Scientist: The target is a MIP18 family-like domain-containing protein from Pseudomonadota, possibly a single domain of it: MVERPPIETLREGVVTALRSVYDPEIPVDVYELGLIYEVEVDEEGFVDVLMTLTSPACPVAGQMPIMIKAAVEQVRGVEAAEVELTWDPPWSQDRMSESARLQLGFM

The starting design is an 89-residue minibinder: SRYLLRRFLKELHRGFRFAVFRIYYKALRNGASDEELRVLEEAHEVISSDDEEAFDIIIDKAKEVLPEDVADFIAEGFNAIRRVLRLLR

Co-folded model of the target and the binder:
């Protein structure tokens, strides 16, 4: 019964949710790490997230898309989300935000 | 160029998967049969396989099980991918 927010508000909510999900090995959220390659949101509240992982050998690789899907689907106005893993291009440290690199350098 | 065609293929894969995902979710919400949902799941799974035999199997199943407009959309999507695959050979 609640009216769906505009696409830009939905997208902002999705980005906020992504910032709540942390890599299991690196104490930085997946968005700041640069693991999120694309986020598509449509007018009906469907979301498509294209992402990668820091390593294809990560033992929890299967859990990350599930966690991200769950977090995104909690956002008000999101009807459903799907999350796709890609390894092309592979992740590199250059994809981290400047603040994330500074944060990790102080550890 | 082959680079541009490969980029276009990736965009086709992703766009078509997302469209089938939306169709599946709406079908589920509207009480579609298990058979209809299974065909949509199979379609979604094989999109990026680039396996033309799998495409033909799913197109045939879609025409048999799904509403005509949905089956036509599924067939058009797989045939668009097939056309790009053949240009890349």
């Amino acid at each position: 019964m609640v009216e769906r927010p505009p696409i830009e508000t939905l997208r902002e909510g999705v980005v906020t949710a992504l910032r709540s999900v942390y890599d299991p090995e690196i104490p930085v959220d997946v968005y700041e790490l640069g693991l999120i390659y694309e986020v598509e949101v449509d007018e009906e509240g469907f979301v498509d997230v294209l992402m990668t992982l820091t390593s294809p050998a990560c033992p929890v690789a299967g859990q990350m898309p599930i966690m991200i899907k769950a977090a995104v689907e909690q956002v008000r106005g999101v009807e459903a989300a799907e999350v796709e893993l890609t390894w092309d291009p592979p992740w590199s440290q250059d994809r981290m935000s400047e603040s994330a690199r500074l944060q990790l350098g102080f550890m | 160029s082959r680079y541009l065609l490969r980029r276009f293929l990736k965009e086709l894969h992703r766009g078509f998967r997302f469209a089938v995902f939306r169709i599946y979710y709406k079908a589920l919400r509207n009480g579609a049969s298990d058979e209809e949902l299974r065909v949509l799941e199979e379609a979604h799974e094989v999109i990026s396989s680039d396996d033309e035999e799998a495409f033909d199997i799913i197109i045939d199943k879609a025409k048999e099980v799904l509403p005509e407009d949905v089956a036509d959309f599924i067939a058009e999507g797989f045939n668009a991918i097939r056309r790009v695959l053949r240009l890349l050979r």

Where do they meet?

Colleague: On an acidic stretch of the target's strands and nearby loops. The binder's first helix lays F18, F21 and Y25 across a patch that includes target F46, V47, A80 and A81. Around them, binder R14, R17, R22, K26 and R29 form salt bridges with target carboxylates, while H44 in helix 2 hydrogen-bonds to target E82. All structures and outcomes here are computational predictions, and none comes from an assay.

Scientist: Call the best design so far the template. What does the replacement A27S do to it?

Colleague: The mutant scores about level with the template. Position 27 is in helix 1, and neither alanine nor serine keeps contact with the target. Binder Y25 loses its packing and backbone hydrogen bond with target E79, at no evident cost. A27 stays.

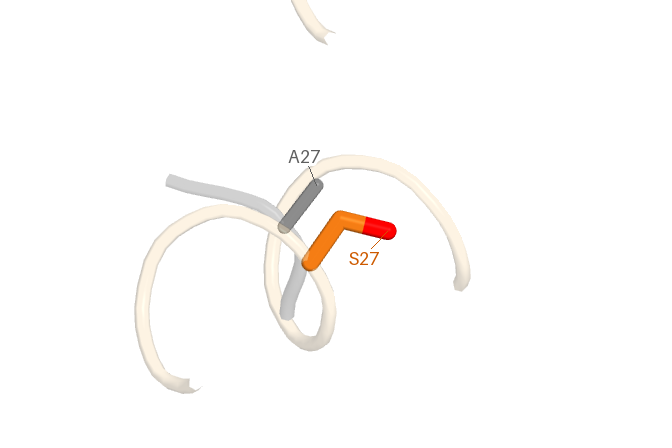
Close-up of A27S, with the old side chain gray and the new one orange; target residues, blue when shown, are too distant to be drawn. Throughout, dashed lines are the polar contacts of just the one model drawn; the text follows the consensus of the predictions, so the two can differ.

Scientist: And L28K, next door?

Colleague: The predicted effect is positive, and this mutant becomes the template. Neither side chain steadily touches the target, so the contacts don't explain the gain. Extra positive charge may suit such an acidic partner, but that is an inference.

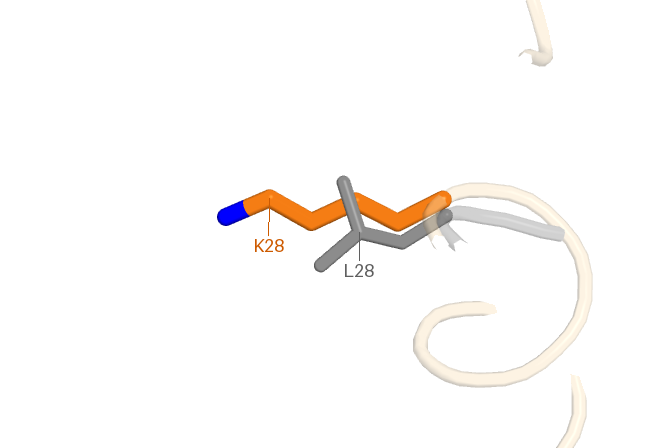
Close-up of L28K, with no target residue near enough to be drawn.

Scientist: What about R14K in helix 1?

Colleague: It is predicted to bind worse. Arginine rests against target E38 and L50 and forms salt bridges with E38 and D48. Lysine pairs with target E38 and E40, giving up D48 and the packing. Charge alone seems insufficient here, perhaps because arginine's broad, flat tip fits in a way that lysine's amine cannot. The template keeps R14.

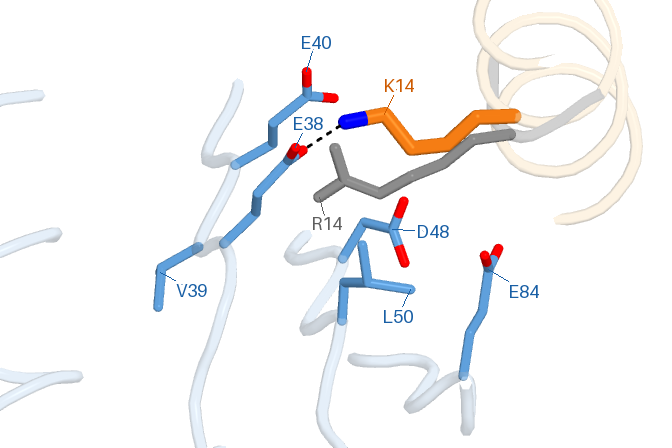
Close-up of R14K with target E38, E40, D48, L50 and E84.

Scientist: Suppose E11G and R14F come together.

Colleague: That mutant comes out far behind in the prediction and is dropped. In the template, binder E11 sits near the like charge of target E38, while R14 engages target E38, D48 and L50. The mutant has no reliable placement, so its contacts are unknown. Phenylalanine cannot form salt bridges and glycine can loosen a helix, so either might contribute.

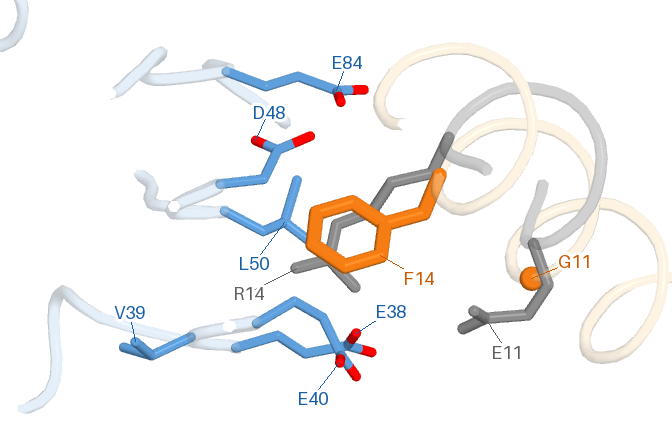
Close-up of E11G and R14F with target E38, E40, D48, L50 and E84.

Scientist: How does E11R fare?

Colleague: It scores above the template and takes its place. Where glutamate brought a negative charge close to target E38, arginine forms a salt bridge with it. Binder R14 stops packing against E38, but the trade is favorable overall. The gain could come from relieving repulsion, adding attraction, or both.

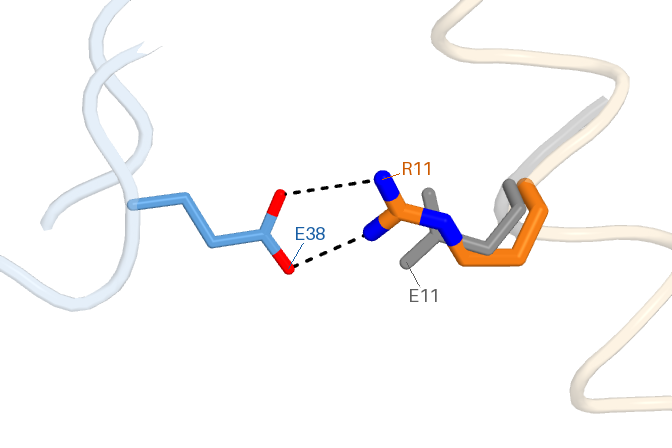
Close-up of E11R with target E38.

Scientist: What happens with R22E, further along that helix?

Colleague: The predicted effect is strongly negative. R22 pairs with target D42 and lies against F46, whereas the glutamate mutant cannot be placed with confidence. Reversing the charge probably turns attraction into repulsion at this acidic spot. R22 is retained.

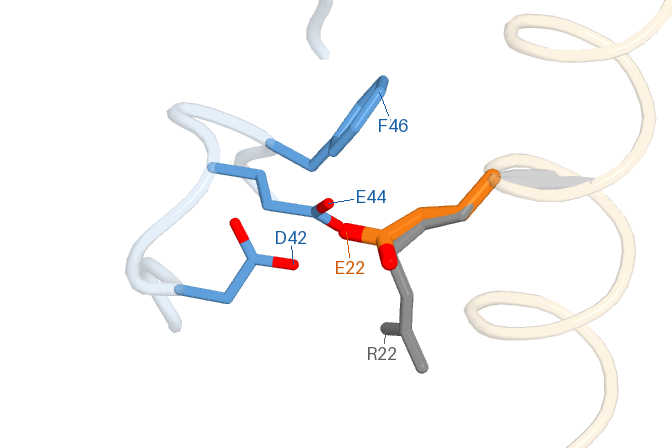
Close-up of R22E, laid onto the earlier design's pose, with target D42, E44 and F46.

Scientist: And F21L combined with R22V?

Colleague: It scores far below the template, which stays unchanged. Binder F21 normally covers target A80, A81 and E82, and R22 reaches target D42 and F46. No dependable arrangement emerges for the mutant. Leucine lacks the ring and valine lacks the charge and reach, but their effects can't be separated here.

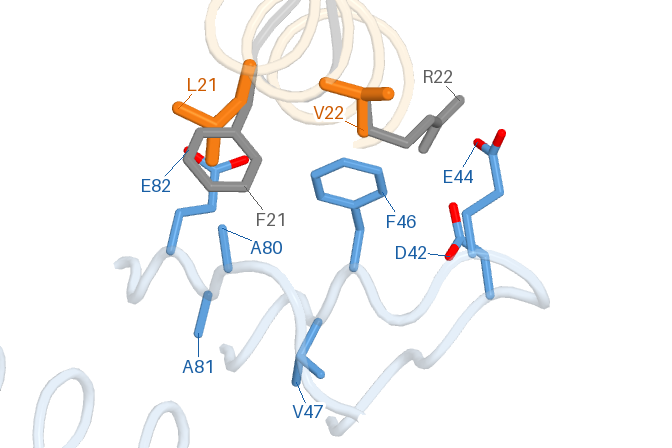
Close-up of F21L and R22V, laid onto the earlier design's pose, with target D42, F46, A80, A81 and E82.

Scientist: What does R83E do, over in helix 4?

Colleague: The prediction is essentially unchanged, and R83 stays. Neither residue has a lasting contact with the target. This charge reversal is presumably tolerated because it lies away from the interface, which also suggests that overall charge is a poor guide by itself.

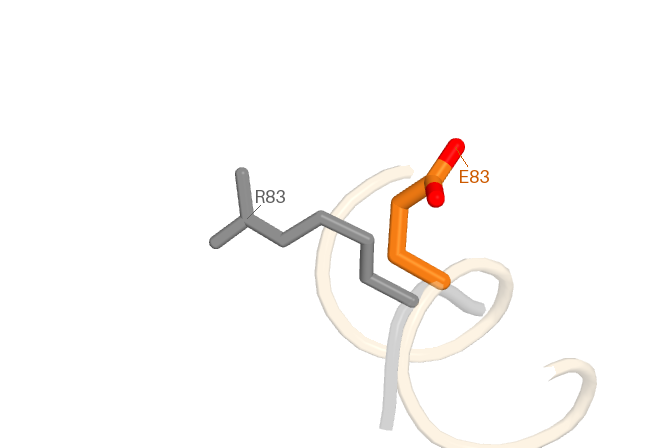
Close-up of R83E, with no target residue near enough to be drawn.

Scientist: Back in helix 1, what about K10A with R11N?

Colleague: The pair is predicted to bind worse and isn't kept. Binder K10 forms a salt bridge with target D88, and R11 with target E38, while neither new residue holds a contact. Binder R14 also exchanges its salt bridge with target E84 for simple packing. Lost charge pairing is a plausible cause, though neither replacement can be singled out.

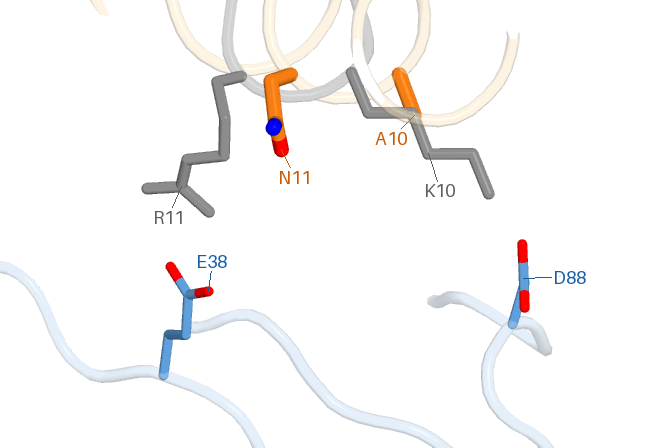
Close-up of K10A and R11N with target E38 and D88.

Scientist: How about F21Y?

Colleague: It comes out far behind in the prediction, so F21 remains. Tyrosine still lies on target A80, A81 and E82, and adds hydrogen bonds to target K69 and the backbone of A81. Meanwhile, binder F18 loses contact with target E82. These changes don't readily explain so large a drop. The hydroxyl may be costly to strip of water, or may shift the helix out of its best fit.

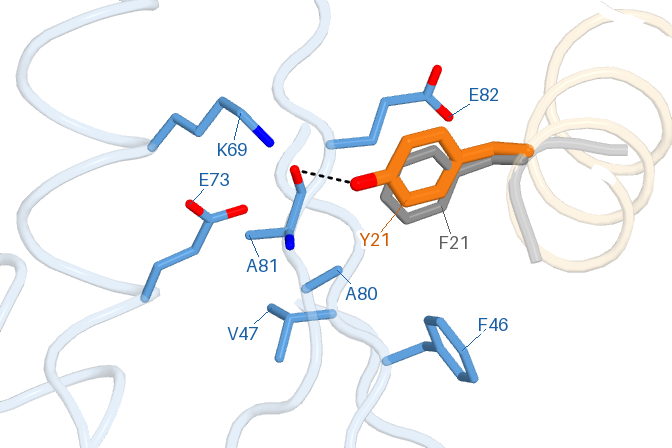
Close-up of F21Y with target K69, A80, A81 and E82.

Scientist: What does R11A do on its own?

Colleague: The predicted effect is about neutral, and the template keeps R11. Alanine gives up the salt bridge with target E38 and makes no steady contact instead. That suggests E11R helped mainly by removing the glutamate. It also hints that K10A mattered in the earlier pair, although asparagine at 11 need not behave like alanine.

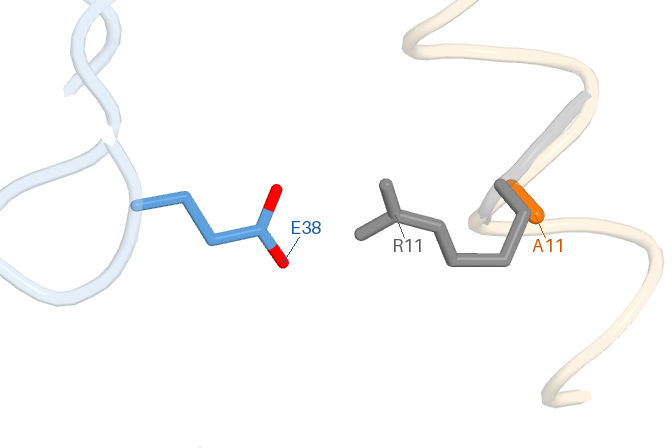
Close-up of R11A with target E38.

Scientist: And H13R together with D50L?

Colleague: This mutant is predicted to bind better, and both replacements enter the template. In helix 1, H13 had no steady partner, while R13 forms a salt bridge with target E84. Binder R17 also gains a salt bridge with target E82 and packing against E84. Binder position 50, in a loop, makes no lasting target contact either way. The added charge pairing is the more visible explanation, but D50L may contribute too.

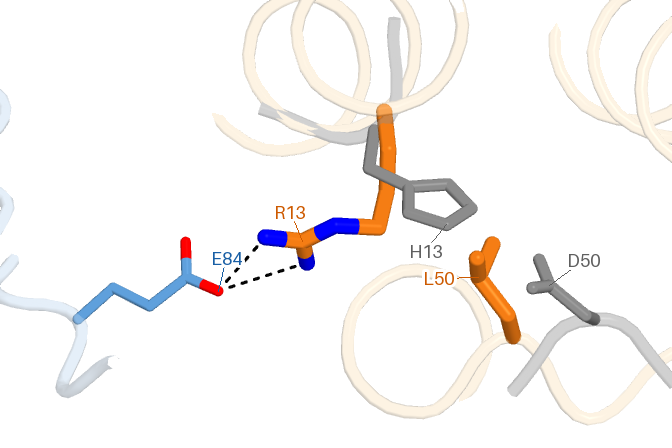
Close-up of H13R and D50L with target E84.

Scientist: What comes of F21I with E45D?

Colleague: A large negative effect is predicted, and neither is carried forward. F21's seat on target A80, A81 and E82 gives way to a complex too uncertain to interpret. Binder E45, in helix 2, had no steady target contact. That makes the branched isoleucine the likelier cause, without isolating it.

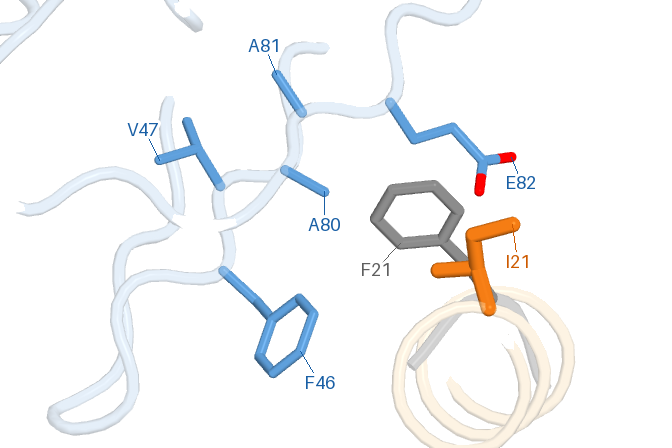
Close-up of F21I with target F46, V47, A80, A81 and E82.

Scientist: Take F18R and F21M together.

Colleague: They score far below the template and are discarded. Binder F18 lies across target F46, V47, D48 and E82, beside F21 on A80, A81 and E82. With both rings replaced by flexible chains, the binder finds no convincing position. It may have lost the firm nonpolar surface that seats the helix.

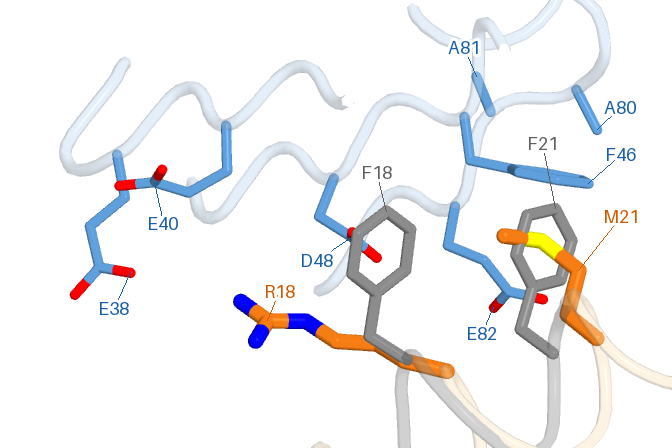
Close-up of F18R and F21M with target F46, D48, A80, A81 and E82.

Scientist: What about F21H?

Colleague: It is predicted to bind much worse, so the template stands. Histidine keeps phenylalanine's contact with target E82 but loses A80 and A81. Its smaller, more polar ring seems a poor match for those alanines.

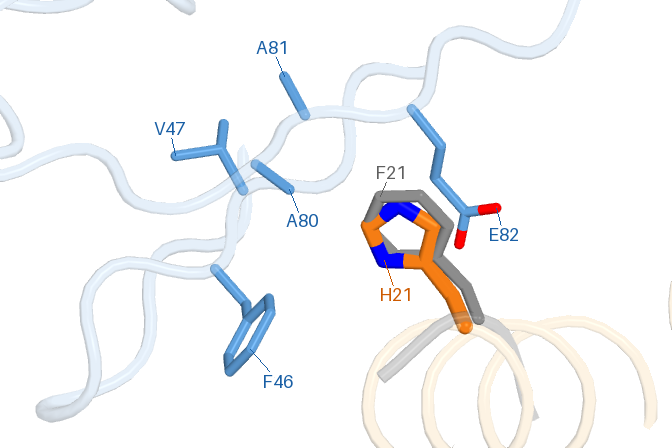
Close-up of F21H with target F46, V47, A80, A81 and E82.

Scientist: And F21L by itself?

Colleague: That falls far behind in the prediction and is set aside. Leucine also touches target E82 while missing A80 and A81. Elsewhere, binder K26 leaves target F46, binder R14 trades its salt bridge with target E84 for packing, and binder R17 gains packing against target E82. Hydrophobicity alone apparently isn't enough. Taken with tyrosine and histidine, this suggests the site wants phenylalanine's particular flat shape, free of polar groups.

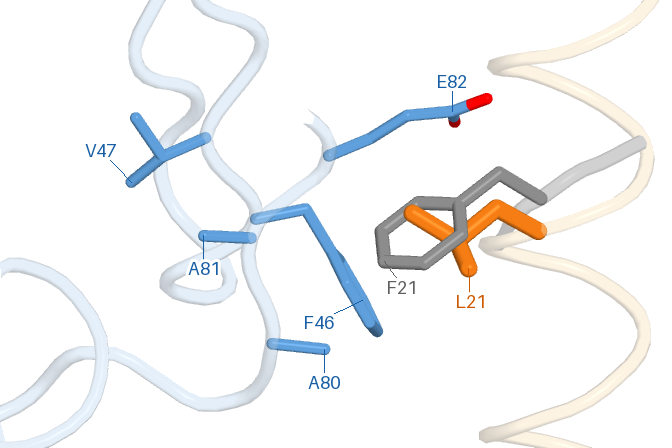
Close-up of F21L with target F46, V47, A80, A81 and E82.

Scientist: How do R17K and K26Y, both in helix 1, fare together?

Colleague: The mutant scores far below the template and isn't adopted. Lysine at 17 keeps the salt bridges with target E82 and E84 but loses arginine's packing against E84. Tyrosine at 26 still leans on target F46, with a hydrogen bond to target E44 replacing the salt bridge. Poorer packing and weaker charge attraction might both contribute, though these modest changes hardly account for the size of the drop.

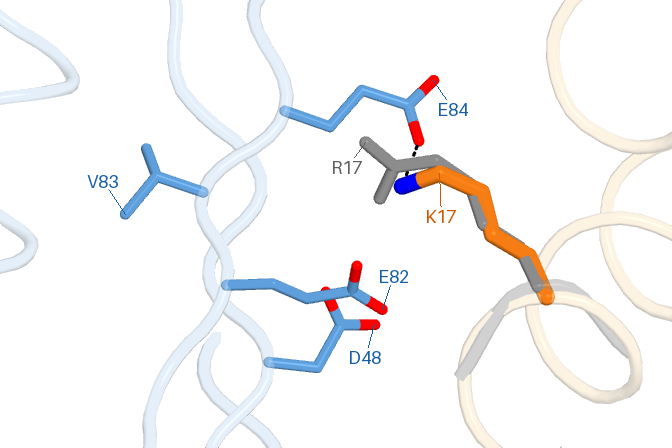
Close-up of R17K with target D48, E82, V83 and E84.

Scientist: What does F18R do alone?

Colleague: Its predicted effect is strongly negative, and F18 stays. Arginine lies against target D48 and forms a salt bridge with it, but abandons the ring's contacts with F46, V47 and E82. Binder R17 also loses its packing against target E84. Even on this acidic surface, a new salt bridge apparently cannot repay the loss of broad aromatic packing.

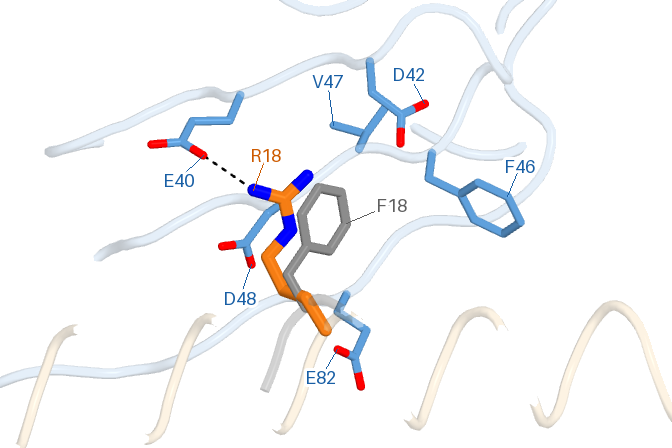
Close-up of F18R with target F46, V47, D48 and E82.

Scientist: Which design is best overall?

Colleague: The one carrying L28K, E11R, H13R and D50L. It scores far above the start, with a confidently predicted interface. Its sequence is: SRYLLRRFLKRLRRGFRFAVFRIYYKAKRNGASDEELRVLEEAHEVISSLDEEAFDIIIDKAKEVLPEDVADFIAEGFNAIRRVLRLLR

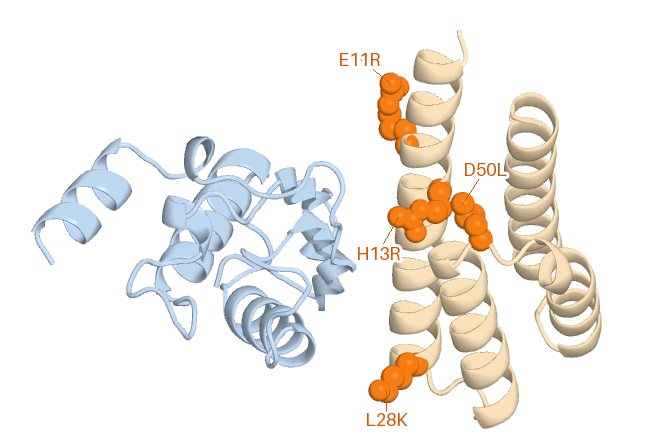
The whole final complex, with the target pale blue, the binder pale orange and the side chains that differ from the start as orange spheres.

Scientist: So what does this target want from a binder?

Colleague: The predictions favor a helix with an aromatic center and positively charged flanks. Binder F18 covers the region around target F46 and V47, and F21 covers A80, A81 and E82. Phenylalanine is preferred at both over every alternative tried. Binder Y25 extends that patch, though it is never varied.

Around the center, they favor arginine at binder 14, facing target E38, D48 and E84, and at 22, facing target D42. Binder K10, R13, R17 and K26 pair with target D88, E84, E82 and E44, but the evidence for them comes only from paired replacements. The contacts of binder R29 and H44 are untested. Position 11 accepts arginine or alanine, and its salt bridge is not a steady feature of the final interface.

The predictions argue against glutamate at binder 11 or 22, against swapping R14 for lysine, and against trading either central phenylalanine for an extra hydrogen bond or salt bridge. Positive charge appears most useful where it meets a target carboxylate and leaves the aromatic packing intact.